Side-chain changes at the interface of a nanobody and a phage coil-containing protein

The starting design is a 124-residue nanobody (VHH) that sits against a coil-containing protein from an unclassified Caudoviricetes phage, mainly through its CDR2 and CDR3 loops. The target sequence may be only one domain of that protein. Residues are numbered sequentially along each chain, not by an antibody scheme.

Target: MSTNYVLLDNAKGSVECLEHSNKFDLELGVGSVEPHYLSLDNLTLEELKEINQQLTNLISYFDPDYRECKVD

Starting design: QVQLQESGGGLEQAGDSLRLSCAASGLTSSTYAMGWFRQAPGKEREFVAYILSGSGRTYYTNSVKGRFTISRDNAKNTVYLQMNSLKPEDTAVYYCARNDNGLPTNDPEFYDYWGQGTQVTVSS

Predicted structure:
Amino acid sequence: MSTNYVLLDNAKGSVECLEHSNKFDLELGVGSVEPHYLSLDNLTLEELKEINQQLTNLISYFDPDYRECKVD
Amino acid sequence: QVQLQESGGGLEQAGDSLRLSCAASGLTSSTYAMGWFRQAPGKEREFVAYILSGSGRTYYTNSVKGRFTISRDNAKNTVYLQMNSLKPEDTAVYYCARNDNGLPTNDPEFYDYWGQGTQVTVSS
């Protein structure tokens, strides 16, 4: 069975990560009335880290003061 | 203090339908999901379905997929579970729950508020 982690949930849609046996399905939901779902299945933790690194790079490019919320 | 109240439980025959309601007060921007769980005698509470507050995304445990539908009416602050094609193994106390924490969304340990439960009994 999967353990479901919600990464984004708003009027635009949802992004969820479904963990099963140390693999991860990244699932996007679009539309609220008759939603459409697409899934990138069986990602490894390293692939999740790669996505995270690129998102961090992207955000930092557009927001020079961006840092992950860390305690200083 | 009474934030979730389930109703609609009862005795049904296999193949029948039943709709549960959960009147929820104080759904806030911090409310992440509403869920239904159930507990059969002698078993641990198990996940049935959730609906996300933002997108309306729904998710179901495999044994109820295609038979049960979770929905909500934001104007009434009410969440529903439409249960079709009932089976004797659906017999349980059904609980409505509210998750303000987000992760994991199908894990009862992460639900902060619970209703008192409504009994559903399905005879063969």

All structures here are computed models, and every binding outcome is a prediction drawn from them, not a measurement.

The binder's CDR3 lies along the target's N-terminal strand. Binder Leu103 and Pro104 cover target Thr3, Tyr5 and Val6, Thr105 pairs backbone to backbone with target Asn4, and Asn106 hydrogen-bonds to target Ser2 and Asn4. From CDR1, Tyr32 packs against target Val6 and hydrogen-bonds to its backbone.

In CDR2, binder Tyr50 hydrogen-bonds to target Asn4 and Glu16, Leu52 rests on target Val6 and Asp9, and Gly54 and Ser55 hydrogen-bond to that same aspartate. Binder Arg57 forms salt bridges with target Glu16 and Glu27, while Tyr59 reaches target Ser2, Asn4 and Leu18. Each trial is compared with the parent sequence, the best design up to that point.

The first trial is mutant G54L+S55Q+Y59F, and its predicted target binding is diminished. In the parent, the backbones of binder Gly54 and Ser55 and the serine hydroxyl engage target Asp9, and Tyr59 hydrogen-bonds to target Ser2. The variant has no reliable pose from which to read new contacts. Larger side chains may crowd the turn around Asp9, and phenylalanine lacks the tyrosine hydroxyl, but the effects cannot be separated. The parent is kept.

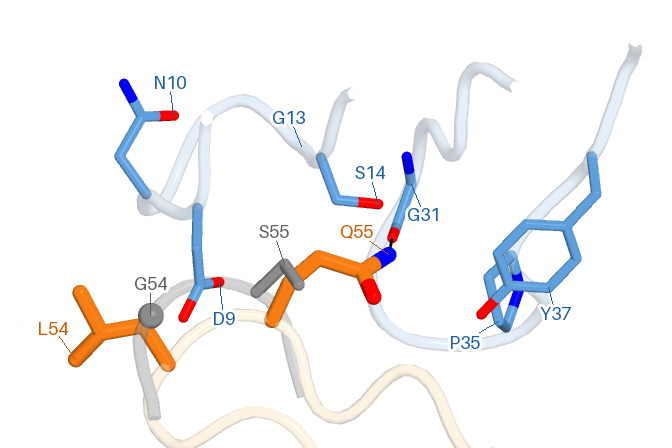
S55Q and G54L near target Asp9, Asn10, Gly13 and Ser14, with old side chains in gray, new ones in orange and target residues in blue. Dashes in these pictures mark polar contacts in a single prediction; only those that persist from model to model count as bonds in the text.

The Y50P variant shows poorer predicted binding. Binder Tyr50 links target Asn4 and Glu16, which lie on different strands, and with proline the model no longer settles on a placement. Proline has neither the reach nor the hydroxyl to make that link, and it may also distort the binder's backbone. Tyr50 stays.

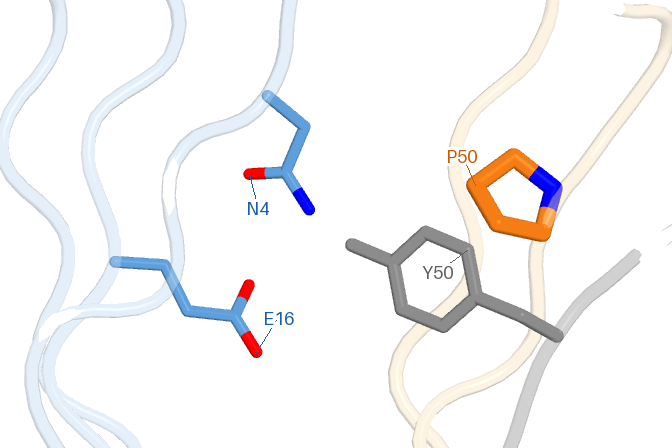
Y50P with target Asn4 and Glu16.

G102R is predicted to improve binding. Neither glycine nor arginine at this CDR3 position touches the target consistently, so the contacts do not explain the gain. One possibility is that replacing a flexible glycine steadies the loop. This variant becomes the parent sequence.

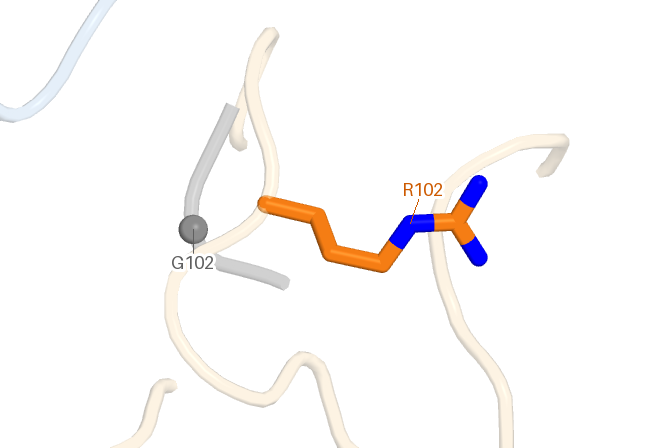
G102R, with no target residue close enough to be drawn.

For Y50L, predicted affinity falls far below that of the parent. Binder Tyr50 here packs against target Asn4 as well as hydrogen-bonding to Asn4 and Glu16, whereas the leucine variant cannot be placed with confidence. Leucine is shorter and wholly nonpolar, which suggests that hydrophobic bulk cannot stand in for tyrosine between these polar residues. The change is dropped.

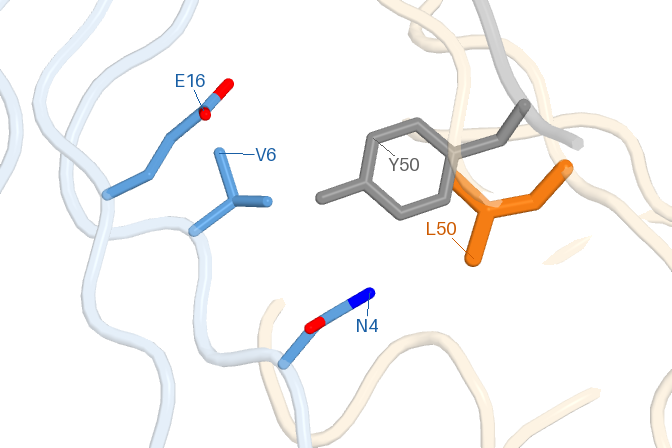
Y50L with target Asn4, Val6 and Glu16.

In mutant S55D, modelled target binding is greatly diminished. Binder Ser55 hydrogen-bonds to target Asp9 through its backbone and side chain and lies against target Gly13, and the variant yields no dependable pose. Aspartate would replace a hydrogen-bond donor with a negative charge beside the target's own carboxylate, so repulsion is a likely cause. Ser55 is retained.

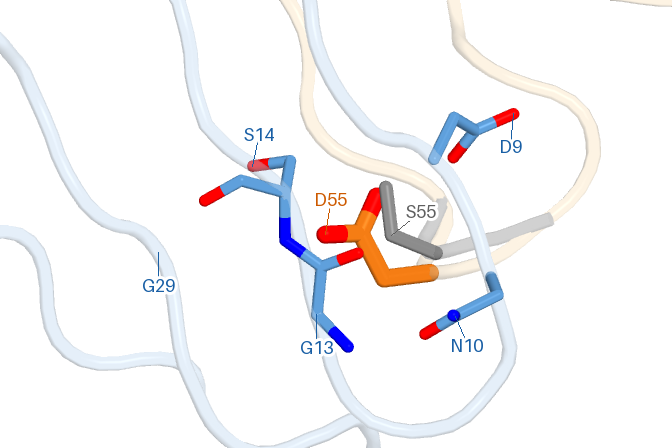
S55D, laid onto the earlier design's pose, near target Asp9, Asn10, Gly13 and Ser14.

The L103W variant shows better predicted binding. Binder Leu103 packs against target Tyr5 and Val6. Tryptophan keeps that packing, extends it to target Leu7 and adds a hydrogen bond to the Val6 backbone. The broad indole ring, which also carries an NH donor, appears to suit a strand that offers both nonpolar side chains and accessible backbone. Trp103 joins Arg102 in the parent sequence.

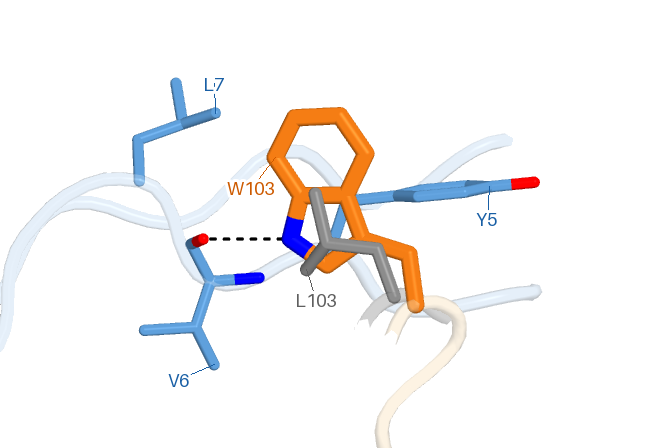
L103W with target Tyr5, Val6 and Leu7.

P104Y is predicted to impair binding severely. Binder Pro104 packs against target Thr3 and Tyr5, whereas tyrosine keeps Thr3, loses Tyr5 and gains a backbone hydrogen bond with target Asn4. The neighbouring binder residues shift too. Arg102 now packs on target Val6 and pairs with its backbone, while Trp103 loses its hydrogen bond to Val6 and its contact with Leu7. The new backbone pairing is evidently not enough, and the lost packing on Tyr5 may contribute, although this mix of gains and losses does not clearly explain so large a drop. The parent is unchanged.

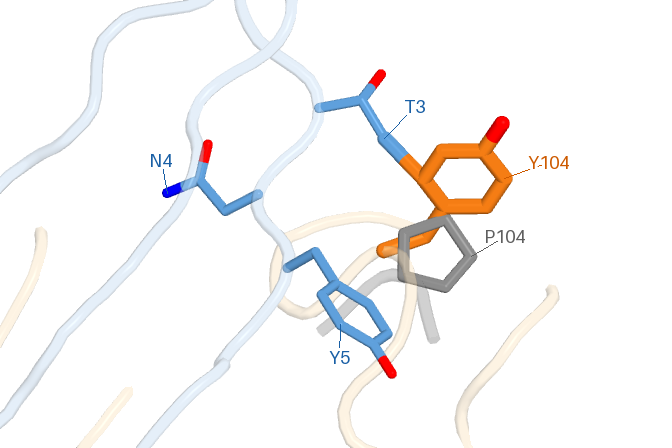
P104Y with target Thr3, Asn4 and Tyr5.

With S55A, computed affinity is lower than the parent's. Alanine preserves the backbone hydrogen bond to target Asp9 and the packing on target Gly13, but the side-chain hydrogen bond to Asp9 disappears. The serine hydroxyl therefore seems to contribute something that small size alone does not. Ser55 stays.

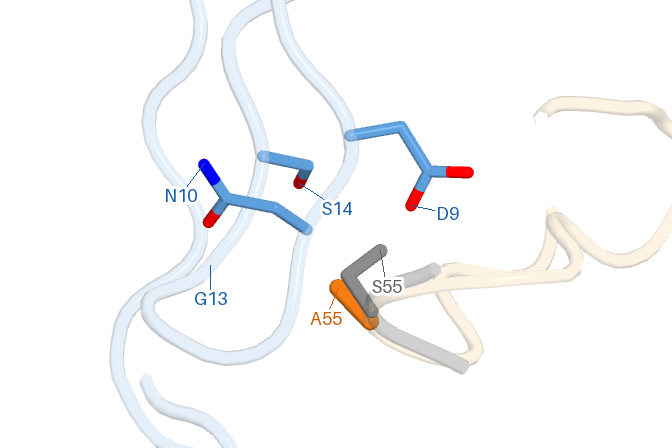
S55A with target Asp9, Asn10, Gly13 and Ser14.

In mutant R57M+R102Y+P104R, predicted target binding is enhanced. Binder Arg57 had packed against target Ser14, Glu16 and Tyr37 and formed salt bridges with Glu16 and Glu27. Methionine gives up the salt bridges and lies against target Ser14, Gly29, Val30, Pro35 and Tyr37, a largely nonpolar patch suited to its flexible, uncharged side chain. Binder Tyr102, where arginine had no steady contact, pairs with the backbone of target Val6, packs on Val6 and Asp9, and hydrogen-bonds to Asp9. Binder Arg104 keeps proline's packing on target Thr3 and Tyr5 and adds backbone pairing with Asn4, plausibly because it has the backbone NH that proline lacks.

Elsewhere, binder Tyr50 and Leu52 gain packing on target Glu16, and the backbone of binder Ser53 hydrogen-bonds to target Asp9. Binder Trp103 loses its Val6 hydrogen bond and its Leu7 contact, and Thr105 no longer packs on Val6. Similar backbone pairing and the same Trp103 losses occur with P104Y, so they cannot by themselves decide the outcome. The gain belongs to the three changes as a set, and all are carried into the parent sequence.

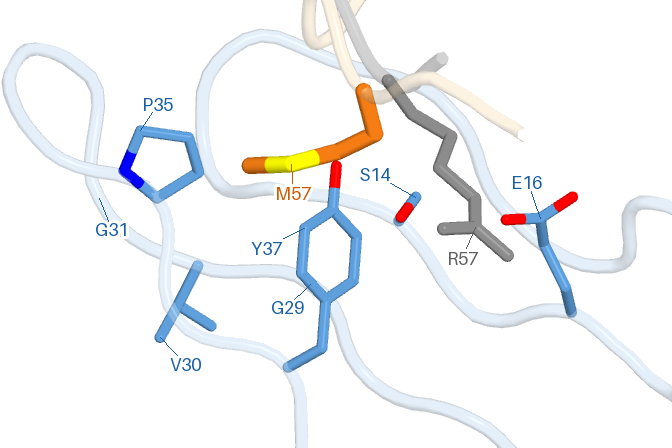
R57M with target Ser14, Glu16, Gly29, Val30, Pro35 and Tyr37.

The S55T variant shows much poorer predicted binding. Threonine keeps serine's hydrogen bonding to target Asp9 and its contact with Gly13, and adds packing on Asp9 and Ser14. However, binder Tyr50 and Leu52 lose their packing on target Glu16, and binder Ser53 loses its bond to Asp9. The extra methyl group may nudge CDR2 out of position. Together with the alanine and aspartate results, this points to a site that needs a hydroxyl and has little spare room. The parent is kept.

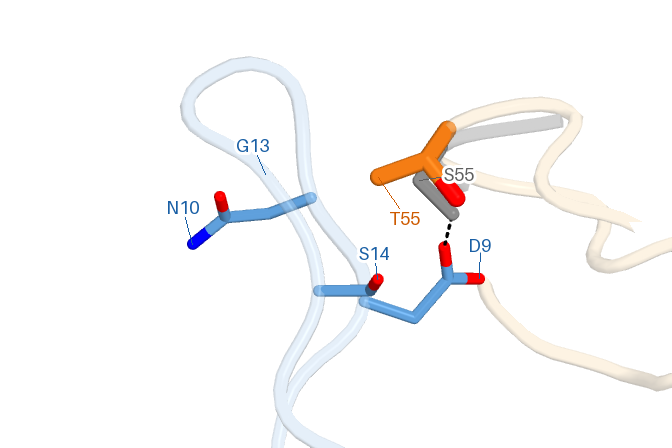
S55T with target Asp9, Asn10, Gly13 and Ser14.

L52Y is expected to impair binding sharply. Binder Leu52 sits among target Val6, Asp9 and Glu16, and with tyrosine the model finds no convincing pose. The longer, rigid ring may simply not fit this space in the middle of the interface. Leu52 stays.

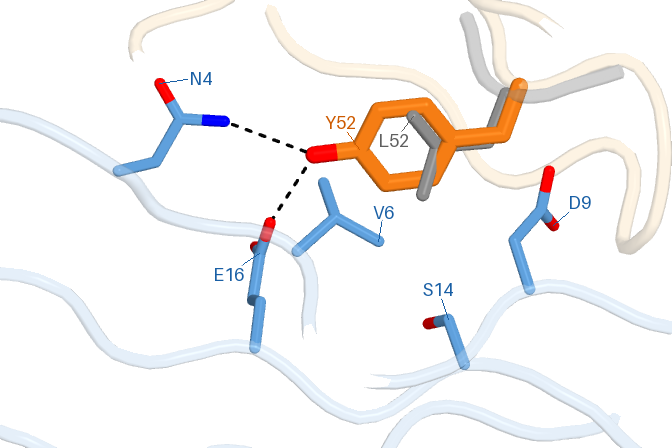
L52Y with target Asn4, Val6, Asp9, Ser14 and Glu16.

For Y50L, now made in the updated parent, predicted affinity is diminished. This time the complex can be modelled. Binder Tyr50 packs against and hydrogen-bonds to target Asn4 and Glu16, whereas leucine only grazes Asn4. The binder's neighbouring contacts rearrange: Tyr59 and Asn106 lose side-chain contacts with target Asn4, Thr105 gains a hydrogen bond to it, and Asn106 gains packing on target Thr3. Tyr50 thus appears to organise the surroundings of Asn4 in addition to making its own bonds, and it is retained.

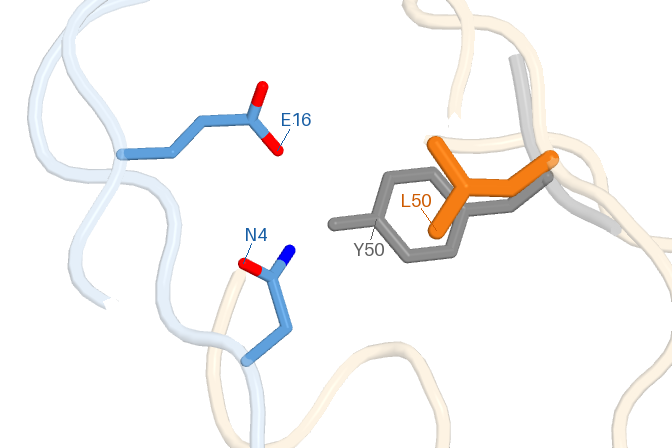
Y50L with target Asn4 and Glu16.

In mutant G54V+Y102V+T105I, computed target binding is greatly diminished. Binder Val54 keeps glycine's backbone bond to target Asp9 and adds packing on Asp9 and Asn10. Binder Ile105 keeps threonine's backbone pairing with target Asn4 and adds packing on Asn4 and Val6. Binder Val102 still pairs with and packs on target Val6 but loses all of tyrosine's contact with Asp9. That loss may matter, as may branched nonpolar groups pressed against polar residues, but no single change can be blamed. None is carried forward.

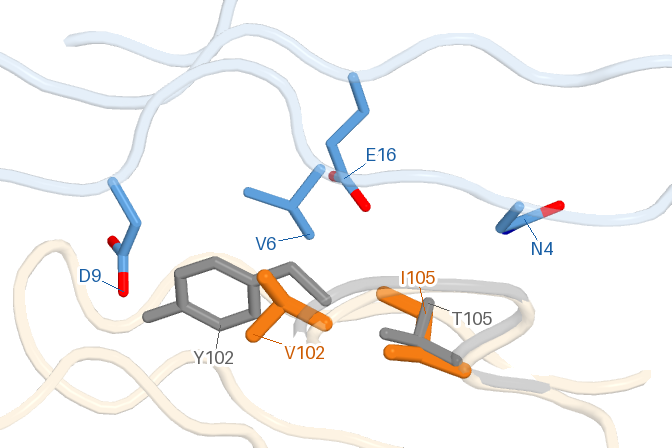
Y102V and T105I with target Asn4, Val6, Asp9 and Glu16.

The Y102I variant shows poorer predicted binding. Like valine, isoleucine keeps the backbone pairing and packing at target Val6 but neither packs on nor hydrogen-bonds to target Asp9. Binder Leu52 also loses contact with target Glu16. Because this change is made alone, it supports the inference that tyrosine's reach and hydroxyl are useful here. Tyr102 stays.

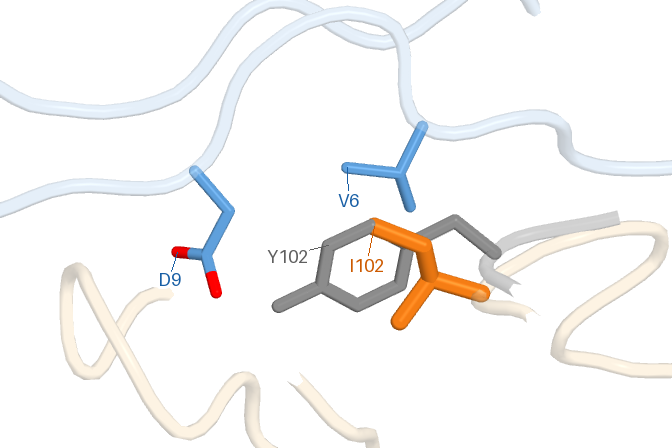
Y102I with target Val6 and Asp9.

L52P is predicted to impair binding substantially. The proline variant has no well-defined pose, so nothing can be said to replace binder Leu52's packing on target Val6, Asp9 and Glu16. Proline would fill less of the space and could bend the backbone leading into the turn that holds Asp9. With tyrosine also disfavoured, leucine's size and shape seem well matched to the site, and the parent is kept.

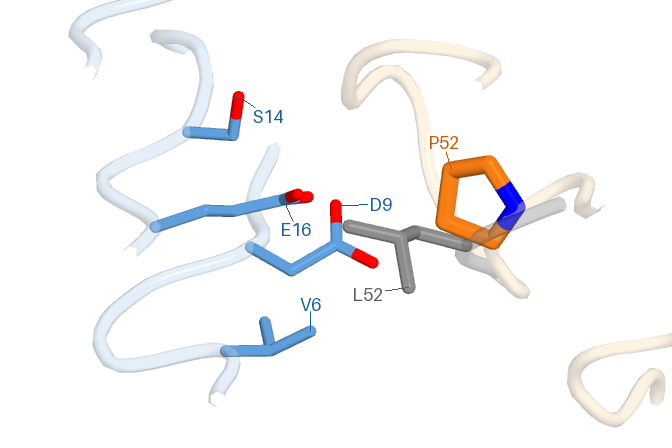
L52P with target Val6, Asp9, Ser14 and Glu16.

With T58L, predicted affinity stays about level with the parent's. Binder Thr58 hydrogen-bonds to target Tyr37 through its backbone, and leucine does the same. A contact made by the main chain would be expected to tolerate a different side chain. The change brings no clear gain and is not adopted.

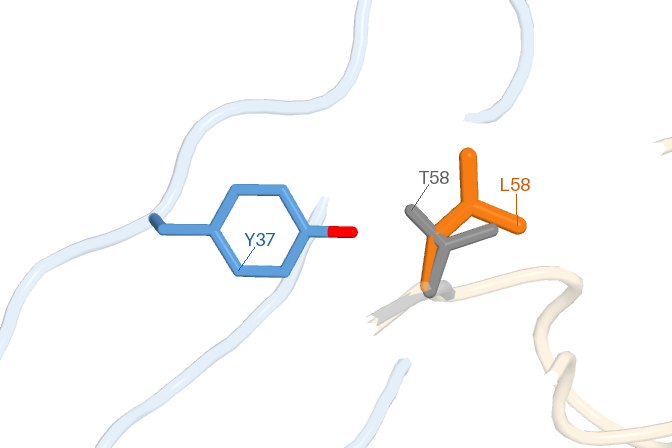
T58L with target Tyr37.

The best design overall is the one produced by the ninth trial, which differs from the start by R57M+G102Y+L103W+P104R. Its interface is modelled with confidence, and its predicted binding is far better than that of the starting design.

Final design: QVQLQESGGGLEQAGDSLRLSCAASGLTSSTYAMGWFRQAPGKEREFVAYILSGSGMTYYTNSVKGRFTISRDNAKNTVYLQMNSLKPEDTAVYYCARNDNYWRTNDPEFYDYWGQGTQVTVSS

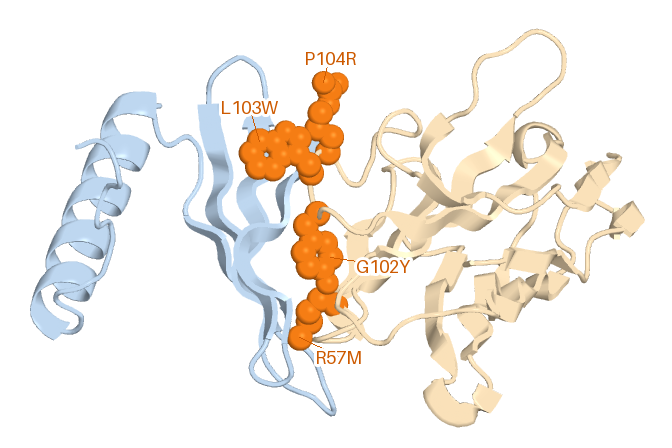
The whole final complex, with the target in pale blue, the binder in pale orange and the side chains that differ from the start as orange spheres.

Against this target, the predictions favour a CDR3 that pairs with the backbone of the N-terminal strand, through binder positions 102, 104 and 105, while covering its side chains. Tyrosine suits position 102, where it also reaches target Asp9. Tryptophan is preferred to leucine at 103, although in the final model it packs only on target Tyr5. Arg104, over target Thr3 and Tyr5, and Met57, on the patch around target Val30, Pro35 and Tyr37, are supported only as part of a combined change. Binder Tyr59 and Asn106 hold the end of the strand at target Ser2 and Asn4, though neither is tested alone.

In CDR2, the predictions favour tyrosine at 50 to bridge target Asn4 and Glu16, leucine at 52, and a compact Ser53–Gly54–Ser55 turn that hydrogen-bonds to target Asp9, while position 58 accepts threonine or leucine. They disfavour proline at 50 or 52, leucine at 50, tyrosine at 52 or 104, and branched aliphatic residues in place of Tyr102. Above all, they argue against disturbing the binder around target Asp9, where removing the Ser55 hydroxyl, adding a methyl group or introducing a negative charge each weakens predicted binding.